Client: The target is the phage QLRG family DNA packaging protein from Ligilactobacillus.

Target sequence: MAVSLETLKDSLRVDDTVDDELLTGYLDAASSFIMNAVGADDASYYDNNGRFDTAVLALASTYYMYRMTAFTGSVTTINATMNSLIGQMRGEVAALEESQYKPDEG

Starting minibinder: SNMSKKDALAEIDALREKLKHPEKLSPGGQEAALTVIAFVLANSDIPPEKKEEILKKVRKVAKKPPSKETAKEIEEILDELEEEVRKS

Predicted structure:
């Protein structure tokens, strides 16, 4: 498991359990988004991956902060750090896939 | 620094994967999905009147408890969002 609920709660300074389901949903959404945006053919790329963990934590935290305004039309742009981490992971994946032939991925 | 078309489409696909199992959709999970849709919408290059149209649908679903019906409504919102992202 990359980013735990406890890690996210610590980062956000959330001390109760009121939003546990919501925060778990944000972690799931953030993990899925980053994985799809990076597009690694081998899912093990994300295991024990500090860059992935950092991106997931950042995005999930952004969703949580954004929830206050999500349905009123106020905007918070995706931050530059998030885009940088995605780009770095895409580059890393491309290099790994070039060095590791992947016969089953098409 | 806004969300690229490719990234927005990847987010939509990720949300669709979650909705393949509507029986697992919890109140927190539904709220999370709707927040993510609103976030993608806010960071996409879509005409303001279309953004407001989609947000109205998001707000309507947000008032309902999760169900197979809300999962279908969210899928329809994702279809509309994808269409607008591809046109942008």
């Amino acid at each position: 498991m990359a980013v735990s609920l406890e890690t996210l709660k610590d980062s956000l300074r959330v001390d109760d359990t009121v939003d546990d389901e919501l925060l778990t949903g944000y972690l799931d959404a953030a993990s899925s988004f980053i994985m799809n945006a990076v597009g690694a053919d081998d899912a093990s790329y994300y295991d024990n991956n500090g860059r992935f963990d950092t991106a997931v934590l950042a995005l999930a935290s952004t969703y949580y902060m954004y929830r206050m305004t999500a349905f009123t039309g106020s905007v918070t742009t995706i931050n530059a750090t998030m885009n940088s981490l995605i780009g770095q992971m895409r580059g890393e994946v491309a290099a790994l896939e070039e060095s590791q032939y992947k016969p089953d991925e098409g | 620094s806004n969300m690229s078309k490719k990234d927005a489409l990847a987010e939509i696909d990720a949300l669709r994967e979650k909705l393949k199992h509507p029986e697992k959709l919890s109140p927190g999970g539904q709220e999370a999905a709707l927040t993510v849709i609103a976030f993608v919408l806010a960071n996409s290059d879509i005409p303001p009147e279309k953004k407001e149209e989609i947000l109205k649908k998001v707000r309507k679903v947000a008032k309902k408890p999760p169900s197979k019906e809300t999962a279908k409504e969210i899928e329809e919102i994702l279809d509309e969002l994808e269409e607008e992202v591809r046109k942008s």

Consultant: The interfaces discussed here are modelled, and every effect on binding is computed from them rather than measured.

Client: The first step is K18I/G28A/A42E. The binder's Lys18 forms a salt bridge with target Asp28, Gly28 grazes target Glu21 and Leu22, and Ala42 rests against target Val75.

Consultant: The variant is predicted to bind far worse, with no reliable placement on the target. Removing a charge pair and putting an acid beside hydrophobic Val75 could both hurt, though their effects cannot be separated. The starting sequence remains the working design.

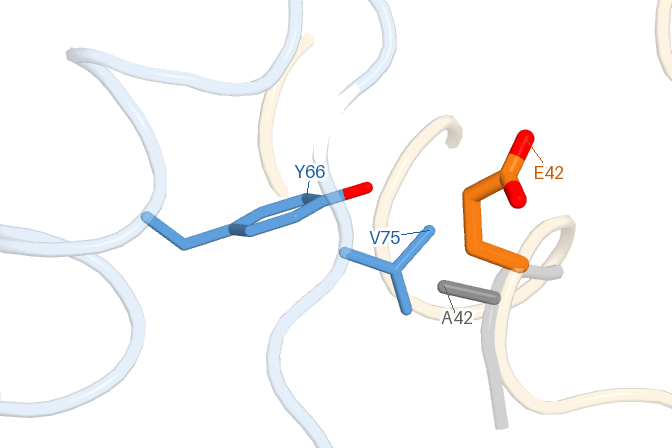
A42E is shown with the old side chain in gray, the new one in orange, and target Tyr66 and Val75 in blue. Here and below, any dashes link polar atoms that lie close in one sampled model; only those that persist from model to model count as bonds in the text.

Client: What about D7W/A38M/L55N? Binder Asp7 touches target Phe33 and pairs with Arg90. Ala38 hydrogen-bonds through its backbone to target Tyr66, and Leu55 skims target Ala70 and Gly73.

Consultant: Computed binding goes down, so these are dropped. The new contacts are uncertain, but tryptophan cannot keep the salt bridge, and its bulk may be hard to accommodate.

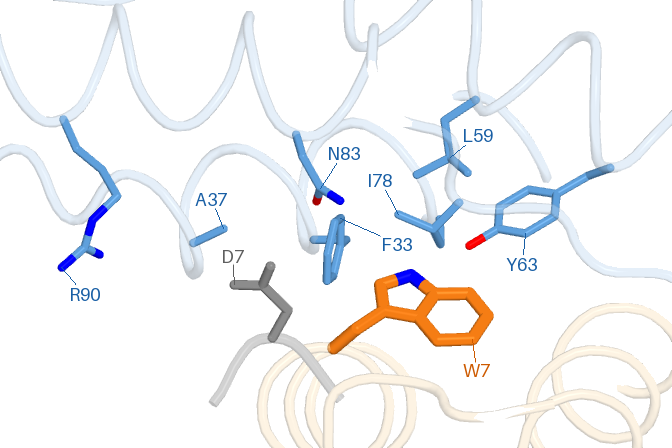
D7W is shown among target residues including Phe33, Tyr63 and Arg90.

Client: Next is A10S/E11L/F39I. Binder Ala10 contacts target Asn36, while Glu11 touches target Phe33 and hydrogen-bonds to Tyr63. Binder Phe39 nestles among target Leu59, Thr62, Tyr63, Tyr66 and Ile78.

Consultant: This is a predicted loss, without a clear binding mode, and is not kept. Leucine cannot make the side-chain hydrogen bond, and isoleucine probably covers that largely hydrophobic patch less fully than a ring does.

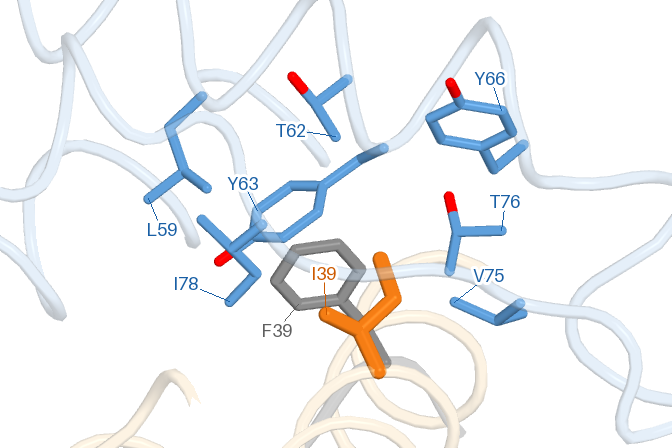
F39I appears with target residues including Leu59, Tyr63, Tyr66 and Ile78.

Client: And G29R alone? Gly29, in the binder's second helix, only brushes target Glu21.

Consultant: It is predicted to bind better and joins the working design. Arg29 lies against target Thr24 and forms a salt bridge with Asp28. A long, positive side chain suits this acidic stretch, apparently outweighing the packing lost between binder Ala10 and target Asn36, and between binder Val58 and target Phe71.

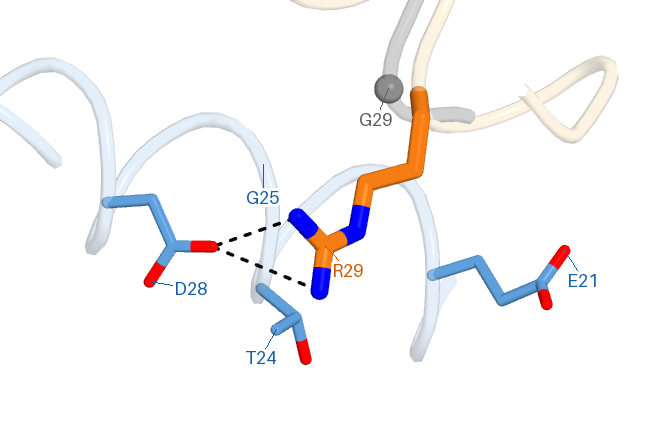
G29R is shown with target Glu21, Thr24, Gly25 and Asp28.

Client: K56E/R59E reverses two charges in the binder's third helix. Lys56 has no lasting target contact, and Arg59 now only skims the target from Ala70 to Gly73.

Consultant: The pair is computed to be unfavorable and is left out. Glu56 makes no stable contact, and Glu59 just grazes target Phe71. Binder Val58 regains Phe71, while binder Thr35 loses target Tyr63. These small shifts do not clearly explain the result.

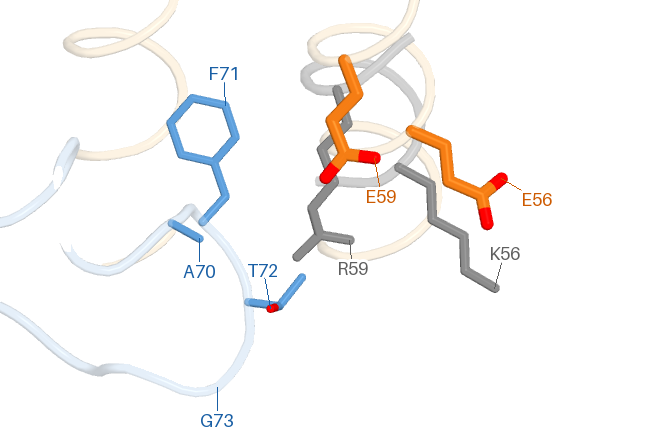
K56E/R59E is shown with target Ala70, Phe71, Thr72 and Gly73.

Client: What does A32Y do? Binder Ala32 sits against target Gly25 and Tyr26.

Consultant: Computed binding goes down sharply, and no convincing complex emerges. The target's glycine probably lets the two helices approach closely, leaving room for a methyl group but not a tyrosine ring. Ala32 stays.

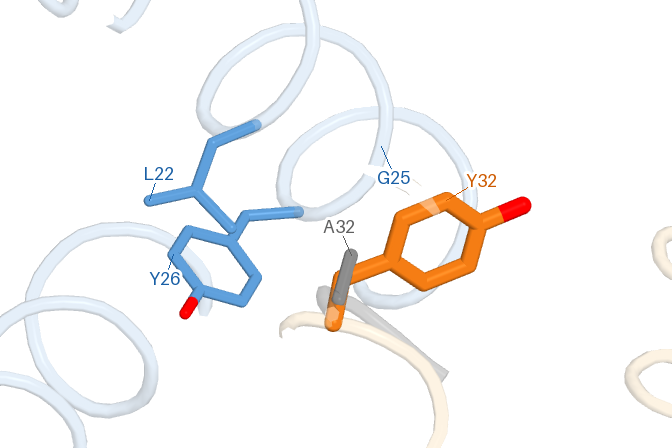
A32Y appears beside target Leu22, Gly25 and Tyr26.

Client: Then R29N/R59Y, replacing the binder arginine that reaches target Thr24 and Asp28, and the one lightly touching the region around target Phe71.

Consultant: That is predicted to bind worse, so both arginines remain. Asn29 merely brushes target Glu21, and Tyr59 has little contact with target Phe71 and Thr72. Binder Glu11 gains a hydrogen bond to the target backbone at Phe33, while Asn43 loses one at Ile78. The missing salt bridge is a likely contributor.

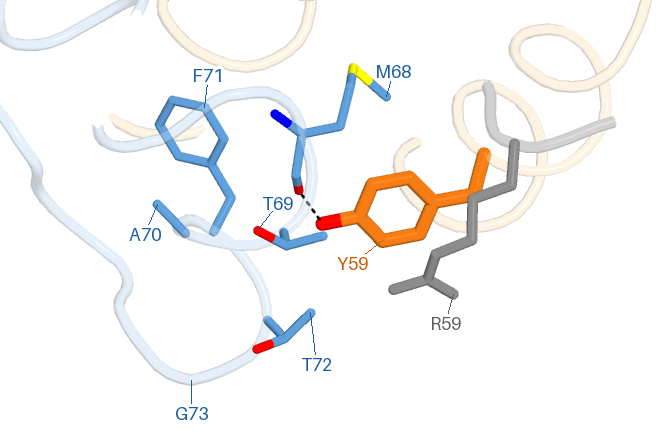
R59Y is shown with the target segment from Met68 to Gly73.

Client: How about G28F/N43F? Binder Gly28 lies near target Glu21 and Leu22. Asn43 touches target Thr77 and Ile78, hydrogen-bonding to the latter's backbone.

Consultant: It gives a large predicted loss and is discarded. There is no dependable structure to inspect, but phenylalanine cannot replace asparagine's hydrogen bond, and a ring in place of glycine may crowd the target helix.

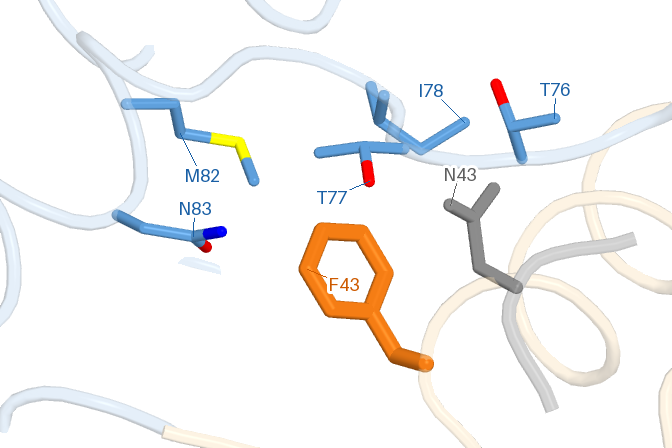
N43F appears with target residues including Thr76, Thr77 and Ile78.

Client: T70I changes a threonine in the binder's fourth helix that has no persistent target contact.

Consultant: Computed binding is essentially unchanged. Ile70 also stays out of the interface, which probably explains why. The working design keeps Thr70.

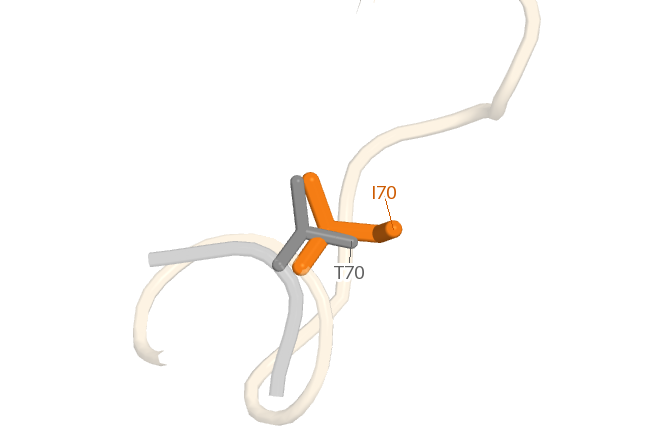
T70I is shown with no target residue near enough to draw.

Client: Next comes A10S/E11K/R29E. Binder Ala10 now grazes target Asn36, Glu11 leans on target Phe33, and Arg29 pairs with target Asp28.

Consultant: The set is computed to be strongly unfavorable, with no settled docking, and is not adopted. Glu29 would face the target's acidic Glu21 and Asp28, plausibly turning attraction into repulsion, though the other substitutions may contribute.

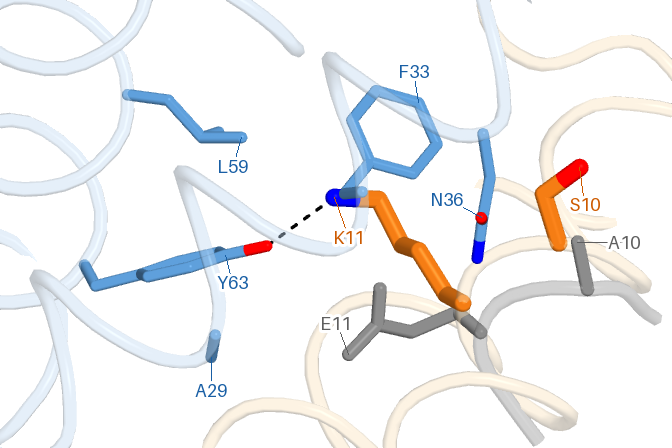
A10S/E11K is shown with target residues including Phe33, Asn36 and Tyr63.

Client: And K18Y/S26Y/R59G? Binder Lys18 has no consistent contact in the working design. Ser26, in a loop, hydrogen-bonds to target Glu21, and Arg59 skims target Phe71 and its neighbors.

Consultant: This is predicted to bind much worse, so none carries forward. The binder cannot be placed reliably. Losing serine's hydrogen bond or loosening the third helix with glycine might be responsible.

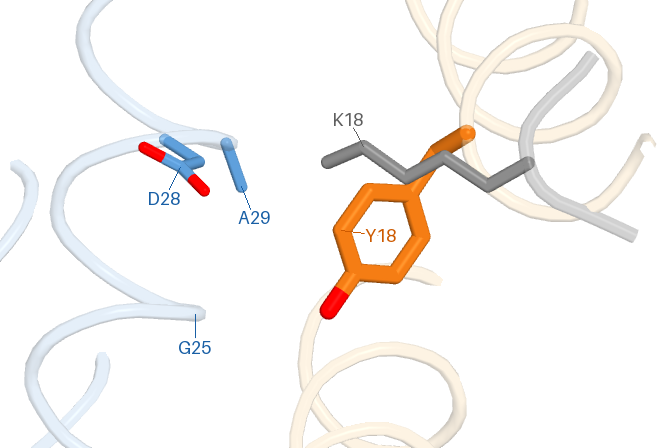
K18Y is overlaid on the working design's pose, beside target Gly25, Asp28 and Ala29.

Client: M3Y/A38W adds two aromatics. Binder Met3 touches target Phe33 and Ile78, while Ala38 currently has only faint contact with target Tyr66 and Ala70.

Consultant: Computed binding goes down, and the pair is set aside. Tyr3 keeps Phe33 but not Ile78, and Trp38 reaches target Val75. Meanwhile binder Phe39 loses its packing against target Tyr66 and Ile78, suggesting that the new contact comes at the expense of more useful ones.

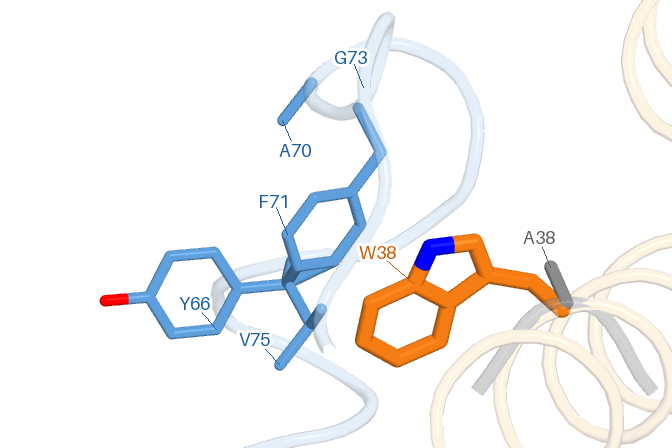
A38W appears with target residues including Tyr66, Phe71 and Val75.

Client: What of G28L/R29I/K72E? Binder Gly28 brushes target Glu21 and Leu22, Arg29 engages target Thr24 and Asp28, and Lys72 has no regular partner on the target.

Consultant: The predicted loss is large, the bound arrangement is unresolved, and the working design stands. Isoleucine cannot form the salt bridge, and leucine may be too big for position 28.

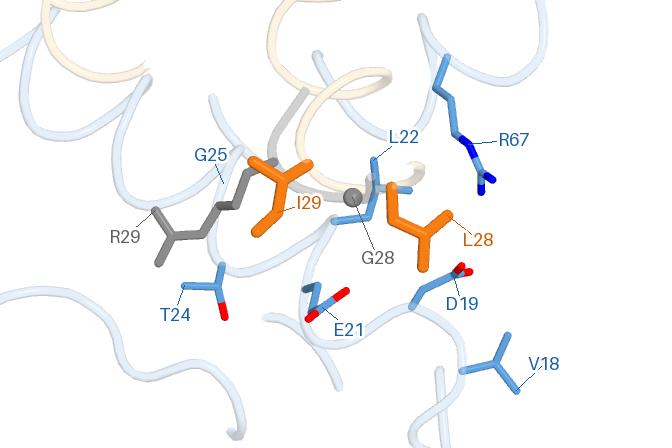
G28L/R29I is shown with target residues including Glu21, Leu22, Thr24 and Gly25.

Client: T35L is a single substitution. Binder Thr35 hydrogen-bonds to target Tyr26 and lies against both that ring and target Tyr63.

Consultant: It is computed to be highly unfavorable, yielding no trustworthy complex, so Thr35 is retained. Leucine removes the hydroxyl, adds bulk and branches farther from the backbone. Either the lost hydrogen bond or the altered shape could matter, and this step alone cannot say which.

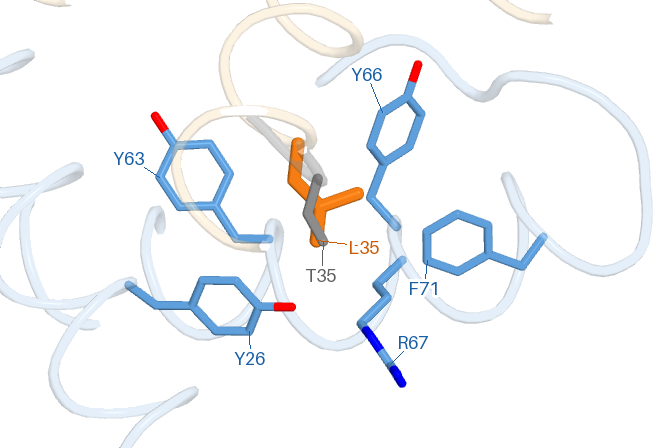
T35L appears with target residues including Tyr26, Tyr63 and Arg67.

Client: Now A10Y/E11H, in the binder's first helix. Ala10 only just reaches target Asn36, and Glu11 rests on target Phe33.

Consultant: Computed binding goes up, and both enter the working design. Tyr10 spreads over target Phe33, Asn36 and Ala37, with a backbone hydrogen bond to Asn36. His11 contacts target Phe33, Leu59 and Tyr63, hydrogen-bonding to the tyrosine. Binder Ala14 and Lys18 pick up target Ser32 and Asp28 respectively, while binder Met3, Thr35 and Phe39 give up some packing. Together the rings probably cover this aromatic surface more fully.

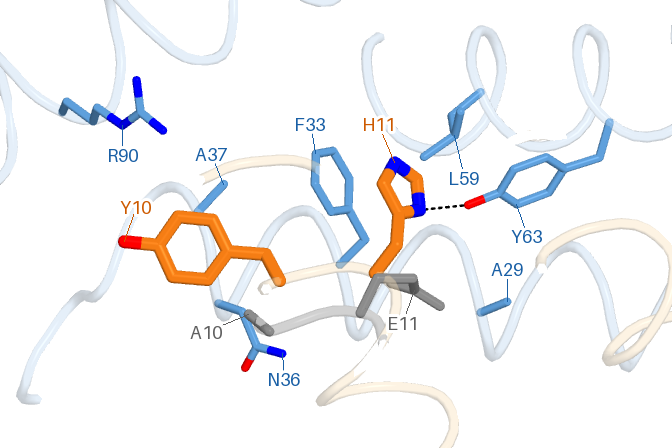
A10Y/E11H is shown with target residues including Phe33, Asn36, Leu59 and Tyr63.

Client: What about H11F/R29Y? Binder His11 has those contacts with Phe33, Leu59 and Tyr63, and Arg29 now forms salt bridges with both target Glu21 and Asp28.

Consultant: That variant is predicted to bind far worse and is dropped. Its contacts cannot be assigned, but phenylalanine lacks histidine's hydrogen-bonding nitrogens and tyrosine lacks arginine's charge. Aromatic bulk seemingly cannot make up for losing both.

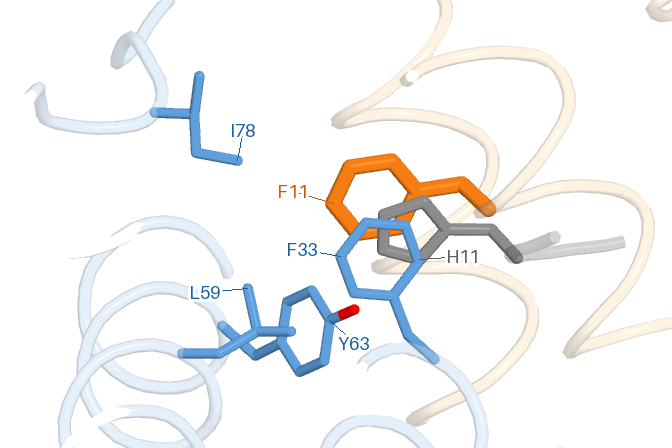
H11F appears with target Phe33, Leu59, Tyr63 and Ile78.

Client: And D7P/T35I/A38Q? Binder Asp7 touches target Phe33 and pairs with Arg90. Thr35 contacts target Tyr26 and Arg67, hydrogen-bonding to the tyrosine. Ala38 meets target Tyr66 through packing and a backbone hydrogen bond.

Consultant: This is a predicted gain, and all three are kept. Pro7 retains Phe33 without the salt bridge, Ile35 retains Tyr26 and Arg67 without the hydrogen bond, and Gln38 preserves both interactions with Tyr66. Binder Ala32 gains target Leu22, while Tyr10 loses its backbone bond to target Asn36.

These contacts do not readily explain the gain, and no single substitution can take credit. Still, isoleucine branches next to the backbone as threonine does, so leucine's earlier problem was more likely shape than a missing hydroxyl.

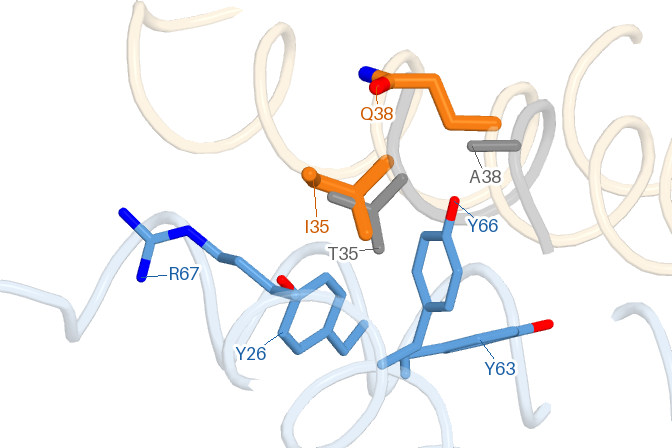
T35I/A38Q is shown with target Tyr26, Tyr63, Tyr66 and Arg67.

Client: Which design comes out best overall?

Consultant: The one carrying D7P/A10Y/E11H/G29R/T35I/A38Q, which is predicted to bind far better than the start, with a confidently modelled interface.

Final sequence: SNMSKKPALYHIDALREKLKHPEKLSPGRQEAALIVIQFVLANSDIPPEKKEEILKKVRKVAKKPPSKETAKEIEEILDELEEEVRKS

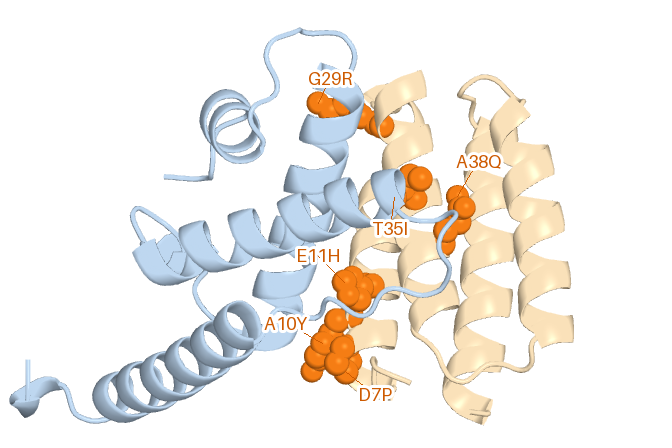
The whole final complex shows the target in pale blue, the binder in pale orange, and side chains that differ from the start as orange spheres.

Client: So what does this target want from a binder?

Consultant: The predictions favor two helices covering the target's Tyr26, Phe33, Tyr63 and Tyr66. In the binder's first helix, they favor an aromatic at position 10 paired with a ring that can hydrogen-bond at 11. In the second, they favor a long, positive side chain at 29 facing target Asp28, the only gain traced to one substitution. Alongside it go a small residue at 32, threonine or isoleucine at 35, and phenylalanine at 39.

The clearest things to avoid are tyrosine at 32 and leucine at 35, each a large predicted loss alone. Evidence from combined substitutions is less certain, but argues against enlarging Gly28, removing the positive charge at 29, or giving up the hydrogen-bonding side chains of Ser26 and Asn43.